# Refining a nanobody against a NifU domain

The target was a NifU C-terminal domain-containing protein of the NIF iron-sulfur cluster assembly system, from unclassified Enterobacteriaceae. All structures and binding effects described here came from a prediction model, not from laboratory experiments.

Target sequence: MNKKIEQNNNIQKLETQIRSYIINIINPILLKHGGSLQLKTVTIEKVALVKFVGGCQGCAMSQHTLNNWIVKELLNNFTELTNVQDITIHDINHFTYYK

Starting nanobody: QVQLVESGGGPVEAGGSLRLSCAASGRDLDKYFMAWFRQAPGKEREFLSVLVVSGGLTSIADSVKGRFTMSRDPAKITVYLQMNGLKPEDTAVYYCAAVLSRRLKTFTDPGQFDDWGQGTQVTVSS

Computed backbone of the complex, before any changes:
């Protein structure tokens, strides 16, 4: 059995599961506040690379707090992930680890 | 598993307001979604709103947007449903529900929620 092919298939399954959670749970909530989350990819190291689009209109929390919550939500729901990195263009810290 | 206790229901005149409360107790509450549903006589449970406990974000059903607001007490796990501009068609039993976020596939389906309160009756008179 080719381990590289099986490892890639497992990453694709994880990526599909994360995209489904984003589409069905996270983004329906964020869209009501003017924002959305994009999963760009899951790396071989099982790091989810995400981009936040828009903001959080009418929210009681800052954009920073919102982004941290989303990262924690993904890590809690997808325990195979080693990290989530926010690659949004207003980068406060490139490749910030959330754990 | 979470214990949920609703309160704040009762009779109210059309155009009036009520604030429902749901006190939650249990382990790891910040890993839960909490929601309000209602059930009018002879009807299925209707989704009203959901709140992410860890972050306090909410989403409200279009049918009650502008009239109903969900919120939480930041000091404890108590969620609220503020209901304004009440109409006779809002008459129903109102339920608080909870589910672990990792188990949730869609928050508008009452079948997705594991923990439920006993419900509180809201009756809106003309």
């Amino acid at each position: 059995m080719n381990k590289k092919i099986e490892q890639n298939n497992n990453i694709q399954k994880l990526e599909t599961q994360i995209r489904s959670y984003i589409i069905n749970i996270i983004n329906p909530i964020l869209l009501k506040h003017g924002g959305s989350l994009q999963l760009k990819t899951v790396t071989i190291e099982k790091v989810a690379l995400v981009k936040f689009v828009g903001g959080c209109q009418g929210c009681a929390m800052s954009q920073h707090t919102l982004n941290n919550w989303i990262v924690k939500e993904l890590l809690n729901n997808f325990t195979e992930l080693t990290n989530v990195q926010d690659i949004t263009i207003h980068d406060i810290n490139h490749f910030t680890y959330y754990k | 598993q979470v214990q949920l206790v609703e309160s704040g229901g009762g009779p109210v005149e059309a155009g009036g307001s009520l604030r429902l409360s749901c006190a939650a107790s249990g382990r790891d509450l910040d890993k839960y979604f909490m929601a309000w549903f209602r059930q009018a006589p002879g009807k299925e449970r209707e989704f009203l709103s959901v709140l992410v406990v860890s972050g306090g974000l909410t989403s409200i059903a279009d049918s009650v947007k502008g009239r109903f607001t969900m919120s939480r007490d930041p000091a404890k796990i108590t969620v609220y449903l503020q209901m304004n501009g009440l109409k006779p068609e809002d008459t129903a039993v109102y339920y608080c529900a909870a589910v672990l976020s990792r188990r949730l596939k869609t928050f508008t389906d009452p079948g997705q929620f594991d923990d439920w309160g006993q419900g509180t009756q809201v009756t809106v008179s003309s």

Residues are numbered sequentially along each chain, without an antibody numbering scheme.

The starting design sat on a largely helical face. Its F33 (CDR1), L57 and S59 (CDR2), and L104 and F107 (CDR3) gathered around the target's hydrophobic I25 and I29, while its V52 and L57 leaned on target W69. On one flank, framework residues I60 and D62 held target K32. On the other, the nanobody's S101 and R102 hydrogen-bonded to target N77.

Each variant was built on the baseline, meaning the best design so far, and compared with it.

## 1. F to L at position 33 and V to I at position 52

This variant ranked better and became the baseline. In CDR1, L33 kept the contact with target I25 but gave up I29. In CDR2, I52 extended beyond target W69 to I29 and E73. Elsewhere, the nanobody's V50 gained packing against target I29, while its S54 lost a hydrogen bond to W69.

The longer isoleucine may have filled space freed by the smaller leucine, but neither mutation was tried alone, so the credit cannot be divided.

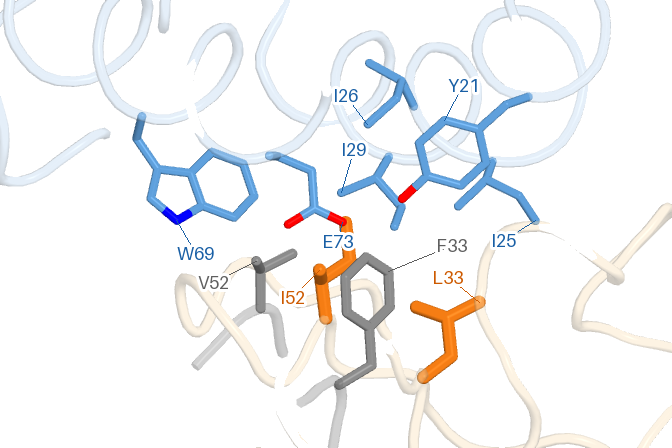
Mutations F to L at 33 and V to I at 52 near target I25, I29, W69 and E73, with old side chains gray, new ones orange and target residues blue. Each close-up shows one of several predicted models, with close polar atoms joined by dashes; only those that persist from model to model count as bonds in the text.

## 2. S to V at position 59

Predicted affinity was far lower. S59 in CDR2 had rested against target I29, and with valine the model could not place the nanobody reliably. A hydrophobic neighbor might seem to suit valine, but its branched side chain may have needed more room than was available.

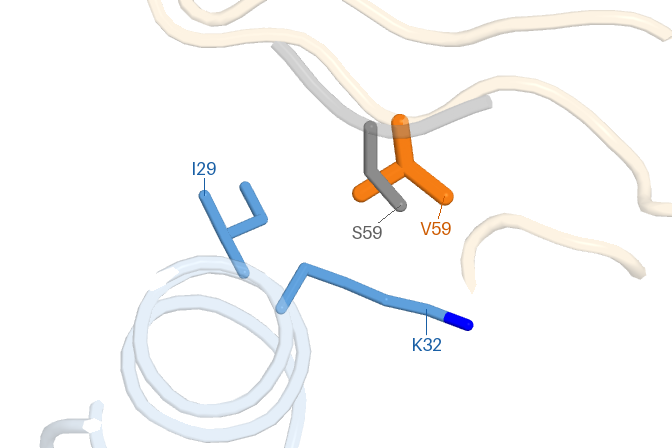
S to V at position 59, with target I29 and K32.

## 3. K to S at position 105

The ranking hardly moved, and the baseline stayed. Lysine and serine at this CDR3 position both only grazed target N24, suggesting that the positive charge contributed little. The nanobody's L57 and T58 gained contacts with target H33, to no evident benefit.

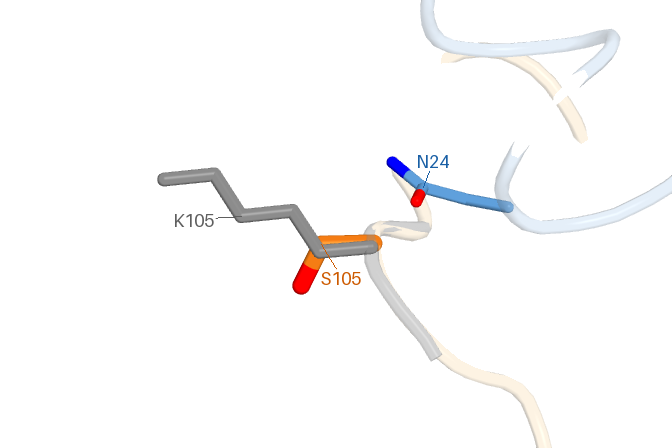
K to S at position 105, beside target N24.

## 4. I to H at position 52 and G to I at position 55

The pair made a far poorer predicted binder. I52 had nestled against target I29, W69 and E73, and G55 had brushed W69, but the variant yielded no dependable complex. A polar ring in a mostly hydrophobic site could have been responsible, as could new bulk in the CDR2 loop.

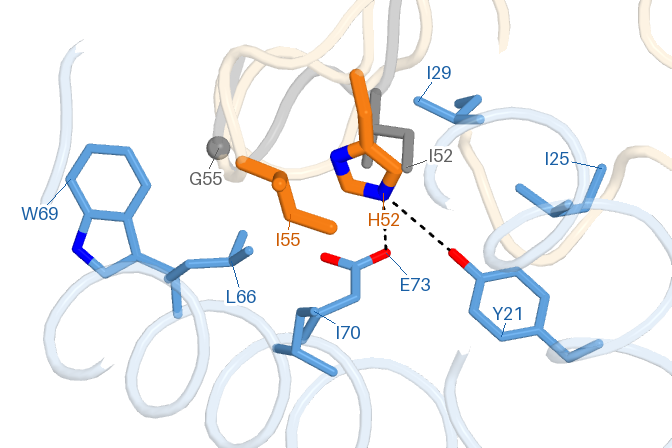
I to H at 52 and G to I at 55, with target residues including I29, W69 and E73.

## 5. K to Y at position 105

This variant ranked worse. Lysine had made only glancing contact with target N24, whereas tyrosine left the binding mode uncertain. So little contact was at stake that it does not explain the decline, though a large ring may have fitted poorly.

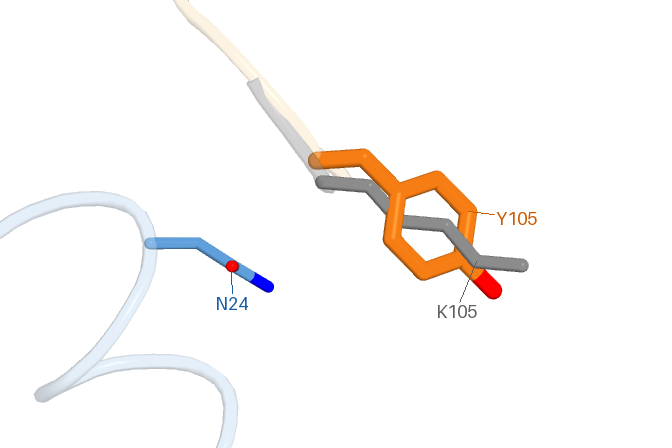
K to Y at position 105, next to target N24.

## 6. S to K at position 54

The nanobody was predicted to bind far more weakly. S54 in CDR2 had hydrogen-bonded to target E73, and the lysine variant had no trustworthy placement. Although lysine can pair with glutamate, it was perhaps too long for a spot where a short hydroxyl already reached its partner.

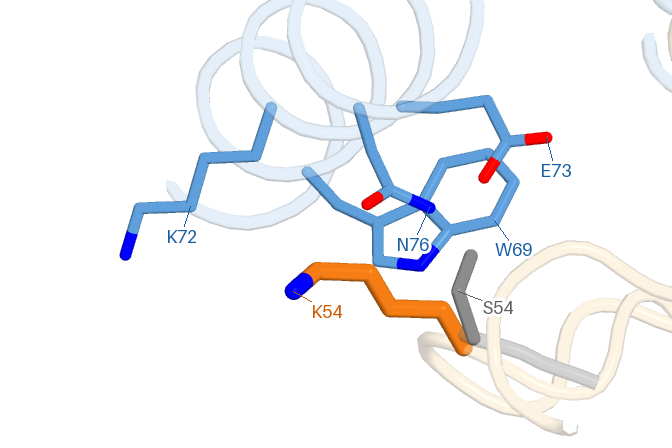
S to K at position 54, with target W69, K72, E73 and N76.

## 7. L to M at position 57

Predicted affinity was essentially unchanged, so leucine remained. It had touched target I29 and W69, and the flexible methionine reached L30 and L66 as well. Broader hydrophobic contact from CDR2 did not by itself improve the design.

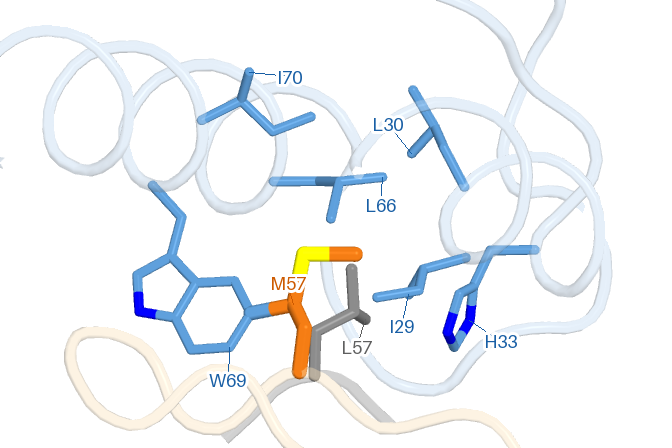
L to M at position 57, among target I29, L30, L66 and W69.

## 8. K to L at position 105

The result was a poorer predicted binder. Leucine skimmed target S20 and N24 without settling against either, much as lysine had skimmed N24. This polar edge probably offered a hydrophobic side chain little, although such faint contacts leave the cause unclear.

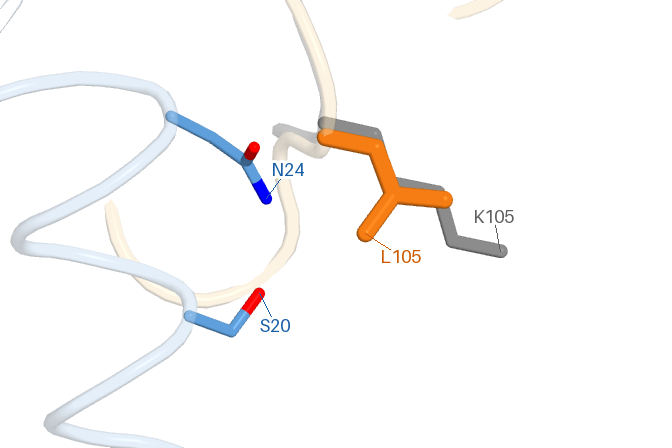
K to L at position 105, near target S20 and N24.

## 9. D to N at position 30

This variant ranked about level with the baseline and was not kept. Both residues at this CDR1 position hydrogen-bonded to target N76 through their backbone, which is probably why removing the side chain's charge mattered so little.

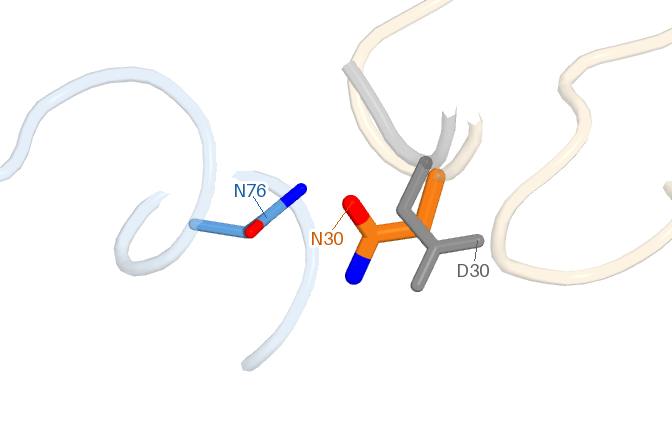
D to N at position 30, beside target N76.

## 10. K to R at position 31 and F to H at position 107

Together these mutations ranked far worse, and no convincing complex emerged. K31 in CDR1 had lain loosely near target N76, N77 and T79, while F107 in CDR3 had covered target I25, P28 and I29. Putting polar histidine on that hydrophobic patch is the likelier cause, but the arginine cannot be ruled out.

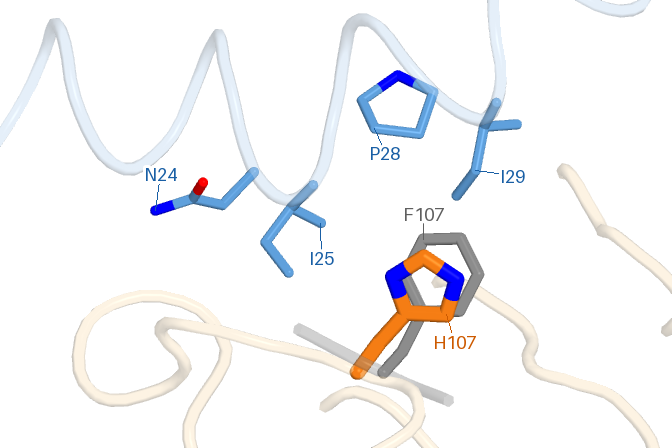
F to H at position 107, with target N24, I25, P28 and I29.

## 11. T to I at position 58

Predicted affinity was lower. T58 in CDR2 had lightly touched target I29 and H33. Isoleucine kept only the faint I29 contact, and the nanobody's V50 lost its packing there. The larger side chain may have nudged the loop without gaining anything in return.

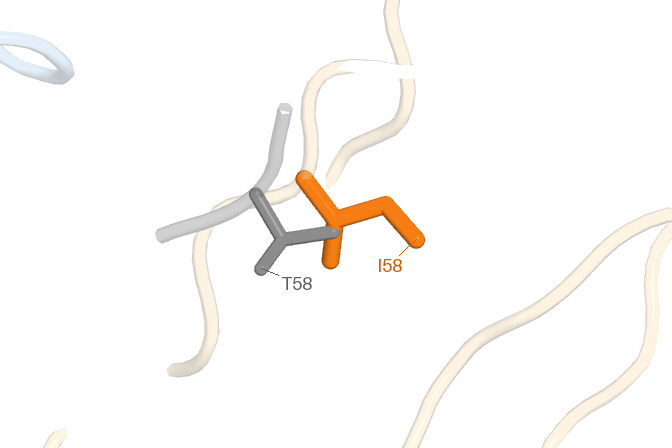
T to I at position 58, with no target residue close enough to draw.

## 12. G to P at position 55

This variant was predicted to bind far more weakly. Glycine had only just reached target W69, yet with proline the model found no credible arrangement. Glycine permits backbone angles that other residues resist, so the shape of CDR2 may have depended on it.

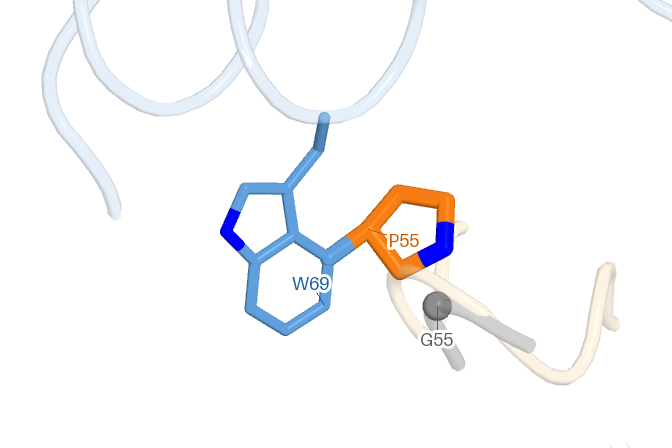
G to P at position 55, beside target W69.

## 13. I to F at position 52 and K to V at position 105

The combination made a comparable predicted binder, and neither mutation was kept. F52 added target I25 and I26 to the isoleucine's contacts, while V105 grazed target N24 and I25. The nanobody gained hydrogen bonds to target Y21, H33 and W69, but its D30 lost the bond to N76 and its L33 lost contact with I25. Gains and losses may have cancelled.

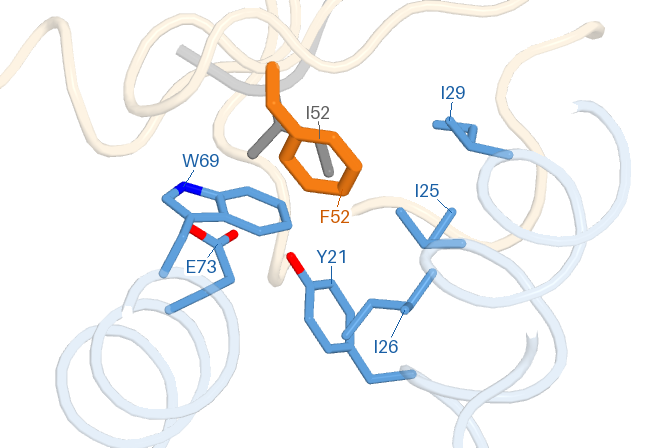
I to F at position 52, among target I25, I26, I29, W69 and E73.

## 14. S to G at position 54 and G to N at position 55

Predicted affinity fell sharply, and the complex could not be modelled with confidence. The mutations removed the hydroxyl that had bonded to target E73 and replaced the glycine beside target W69. Either could have mattered, since both positions had already proved sensitive.

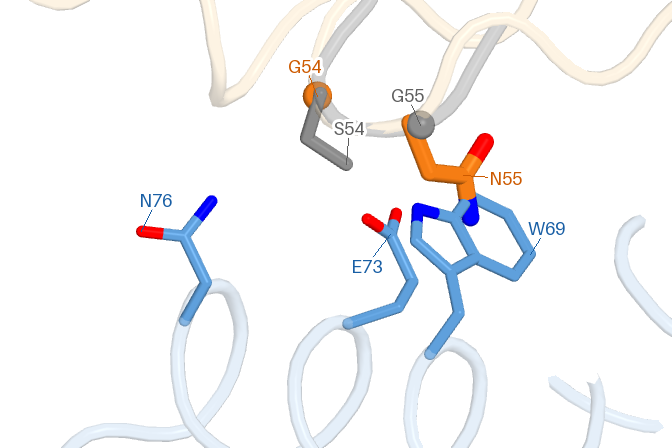
S to G at 54 and G to N at 55, laid onto the earlier design's pose near target W69, E73 and N76.

## 15. L to P at position 57

This variant was predicted to bind far more tightly and became the baseline. Leucine had lain against target I29 and W69. Proline kept I29, left W69 and met target L30, H33 and C56. Hydrogen bonds also formed from the nanobody's S54 to target W69, T58 to H33 and S101 to Y21.

Those bonds had appeared in variant 13 without a net gain, and methionine had reached L30 to no advantage. The benefit may therefore have come from the compact ring fitting near target H33 and C56, or from its stiffening of CDR2.

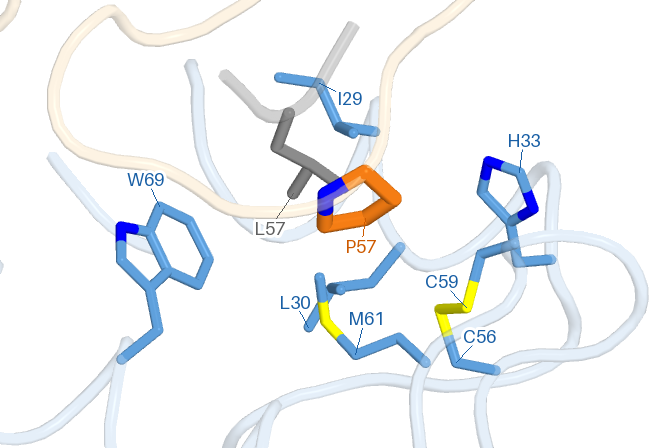
L to P at position 57, with target residues including I29, L30, H33 and C56.

## 16. T to S at position 58

The ranking stayed about the same, and threonine was retained. Serine preserved the backbone hydrogen bond to target H33, although the nanobody's P57 lost contact with I29. Given the earlier isoleucine result, a small polar side chain seemed to suit this position.

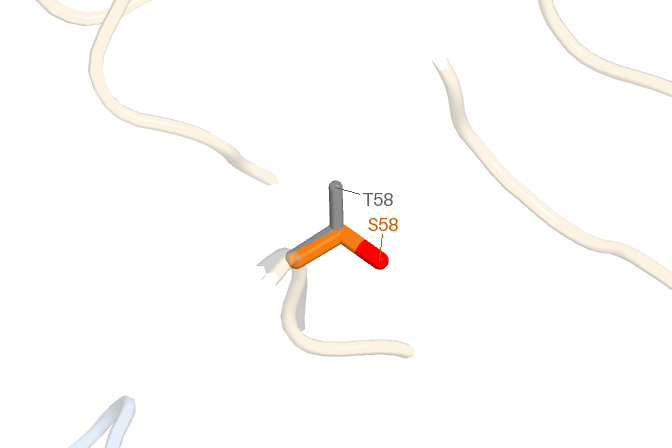
T to S at position 58, with no target residue near enough to show.

## 17. G to P at position 55 and K to P at position 105

This variant ranked far worse and had no reliable binding mode. In the baseline, the G55 backbone hydrogen-bonded to target W69, while K105 remained at the fringe near target N24. Proline at 55 had been very damaging alone and may have sufficed here, leaving the effect at 105 unknown.

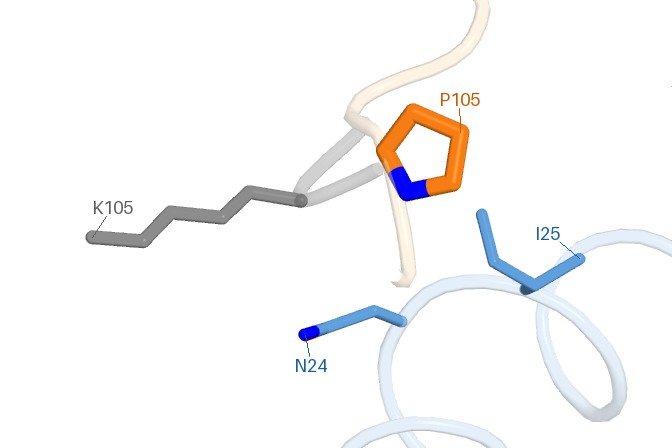
K to P at position 105, laid onto the earlier design's pose beside target N24 and I25.

## 18. R to E at position 102

The mutation produced a far poorer predicted binder. R102 in CDR3 had hydrogen-bonded to target Q17 and the backbone of N77 while lying against F78. With glutamate, the nanobody's placement became uncertain. A shorter, negative side chain presumably could not replace arginine's reach or its hydrogen-bond donors.

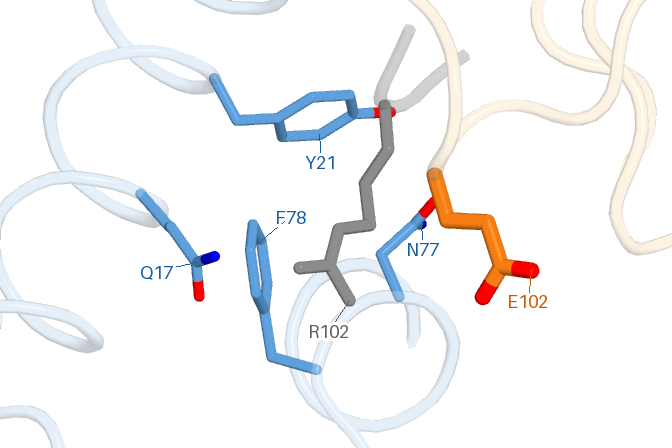
R to E at position 102, with target Q17, Y21, N77 and F78.

## 19. I to F at position 52 and G to L at position 55

Predicted affinity was far lower. F52 added target I25 and E73 to its contacts, but L55 lost glycine's backbone bond to target W69 and only brushed M61 and W69. The nanobody's P57 shifted onto W69, away from target L30, H33 and C56. Because phenylalanine had been tolerated in variant 13, leucine is the stronger suspect, though it was not tried alone.

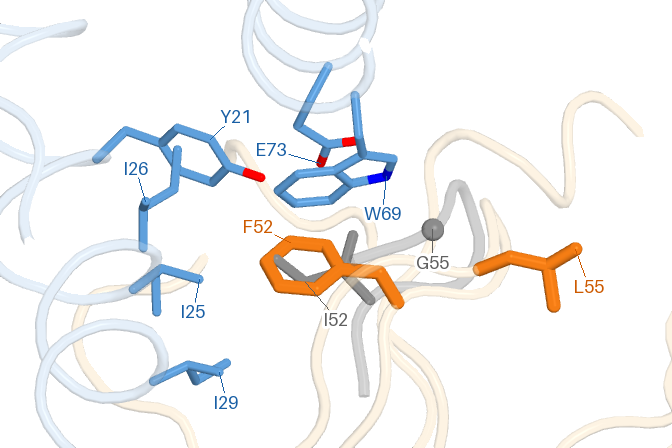
I to F at 52 and G to L at 55, with target residues including I25, I29, W69 and E73.

## The final design

Variant 15 was the best overall, carrying F to L at position 33, V to I at position 52 and L to P at position 57. It ranked far better than the start, although its interface was predicted with only moderate confidence.

Final nanobody: QVQLVESGGGPVEAGGSLRLSCAASGRDLDKYLMAWFRQAPGKEREFLSVLIVSGGPTSIADSVKGRFTMSRDPAKITVYLQMNGLKPEDTAVYYCAAVLSRRLKTFTDPGQFDDWGQGTQVTVSS

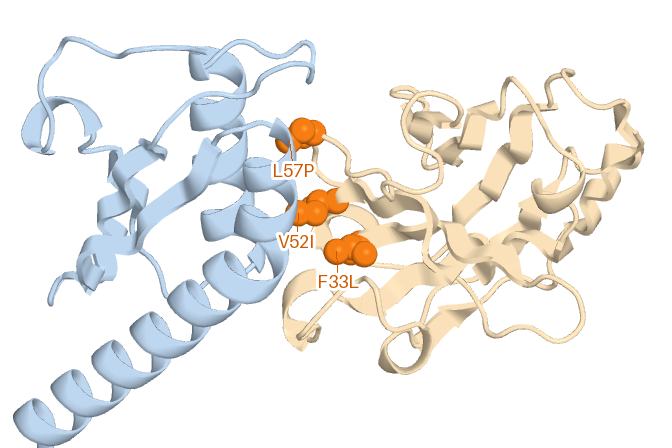
The whole final complex, with the target pale blue, the nanobody pale orange and the side chains that differ from the start as orange spheres.

## What this target wants from a binder

The predictions favored hydrophobic cover over target I25, P28, I29 and W69, supplied by the nanobody's L33, V50, I52, L104 and F107. The clearest single gain came from proline at 57, against target L30, H33 and C56. Around it, CDR2 did best with glycine at 55, serine at 54 and 59, and threonine or serine at 58.

At the rim, the favored design used R102 to reach target Q17, N77 and F78, and S101 to bond to Y21 and N77. Its I60 and D62 held target K32, though neither was varied. Asparagine at nanobody position 30 and serine at 105 were tolerated.

The predictions argued against replacing G55, enlarging positions 54, 58 or 59, reversing the charge at 102, and placing leucine or tyrosine at 105. Histidine at 52 or 107 also looked unfavorable, but was only tried alongside other mutations. Overall, they favored close fit and a well-shaped CDR2 over simply adding contact.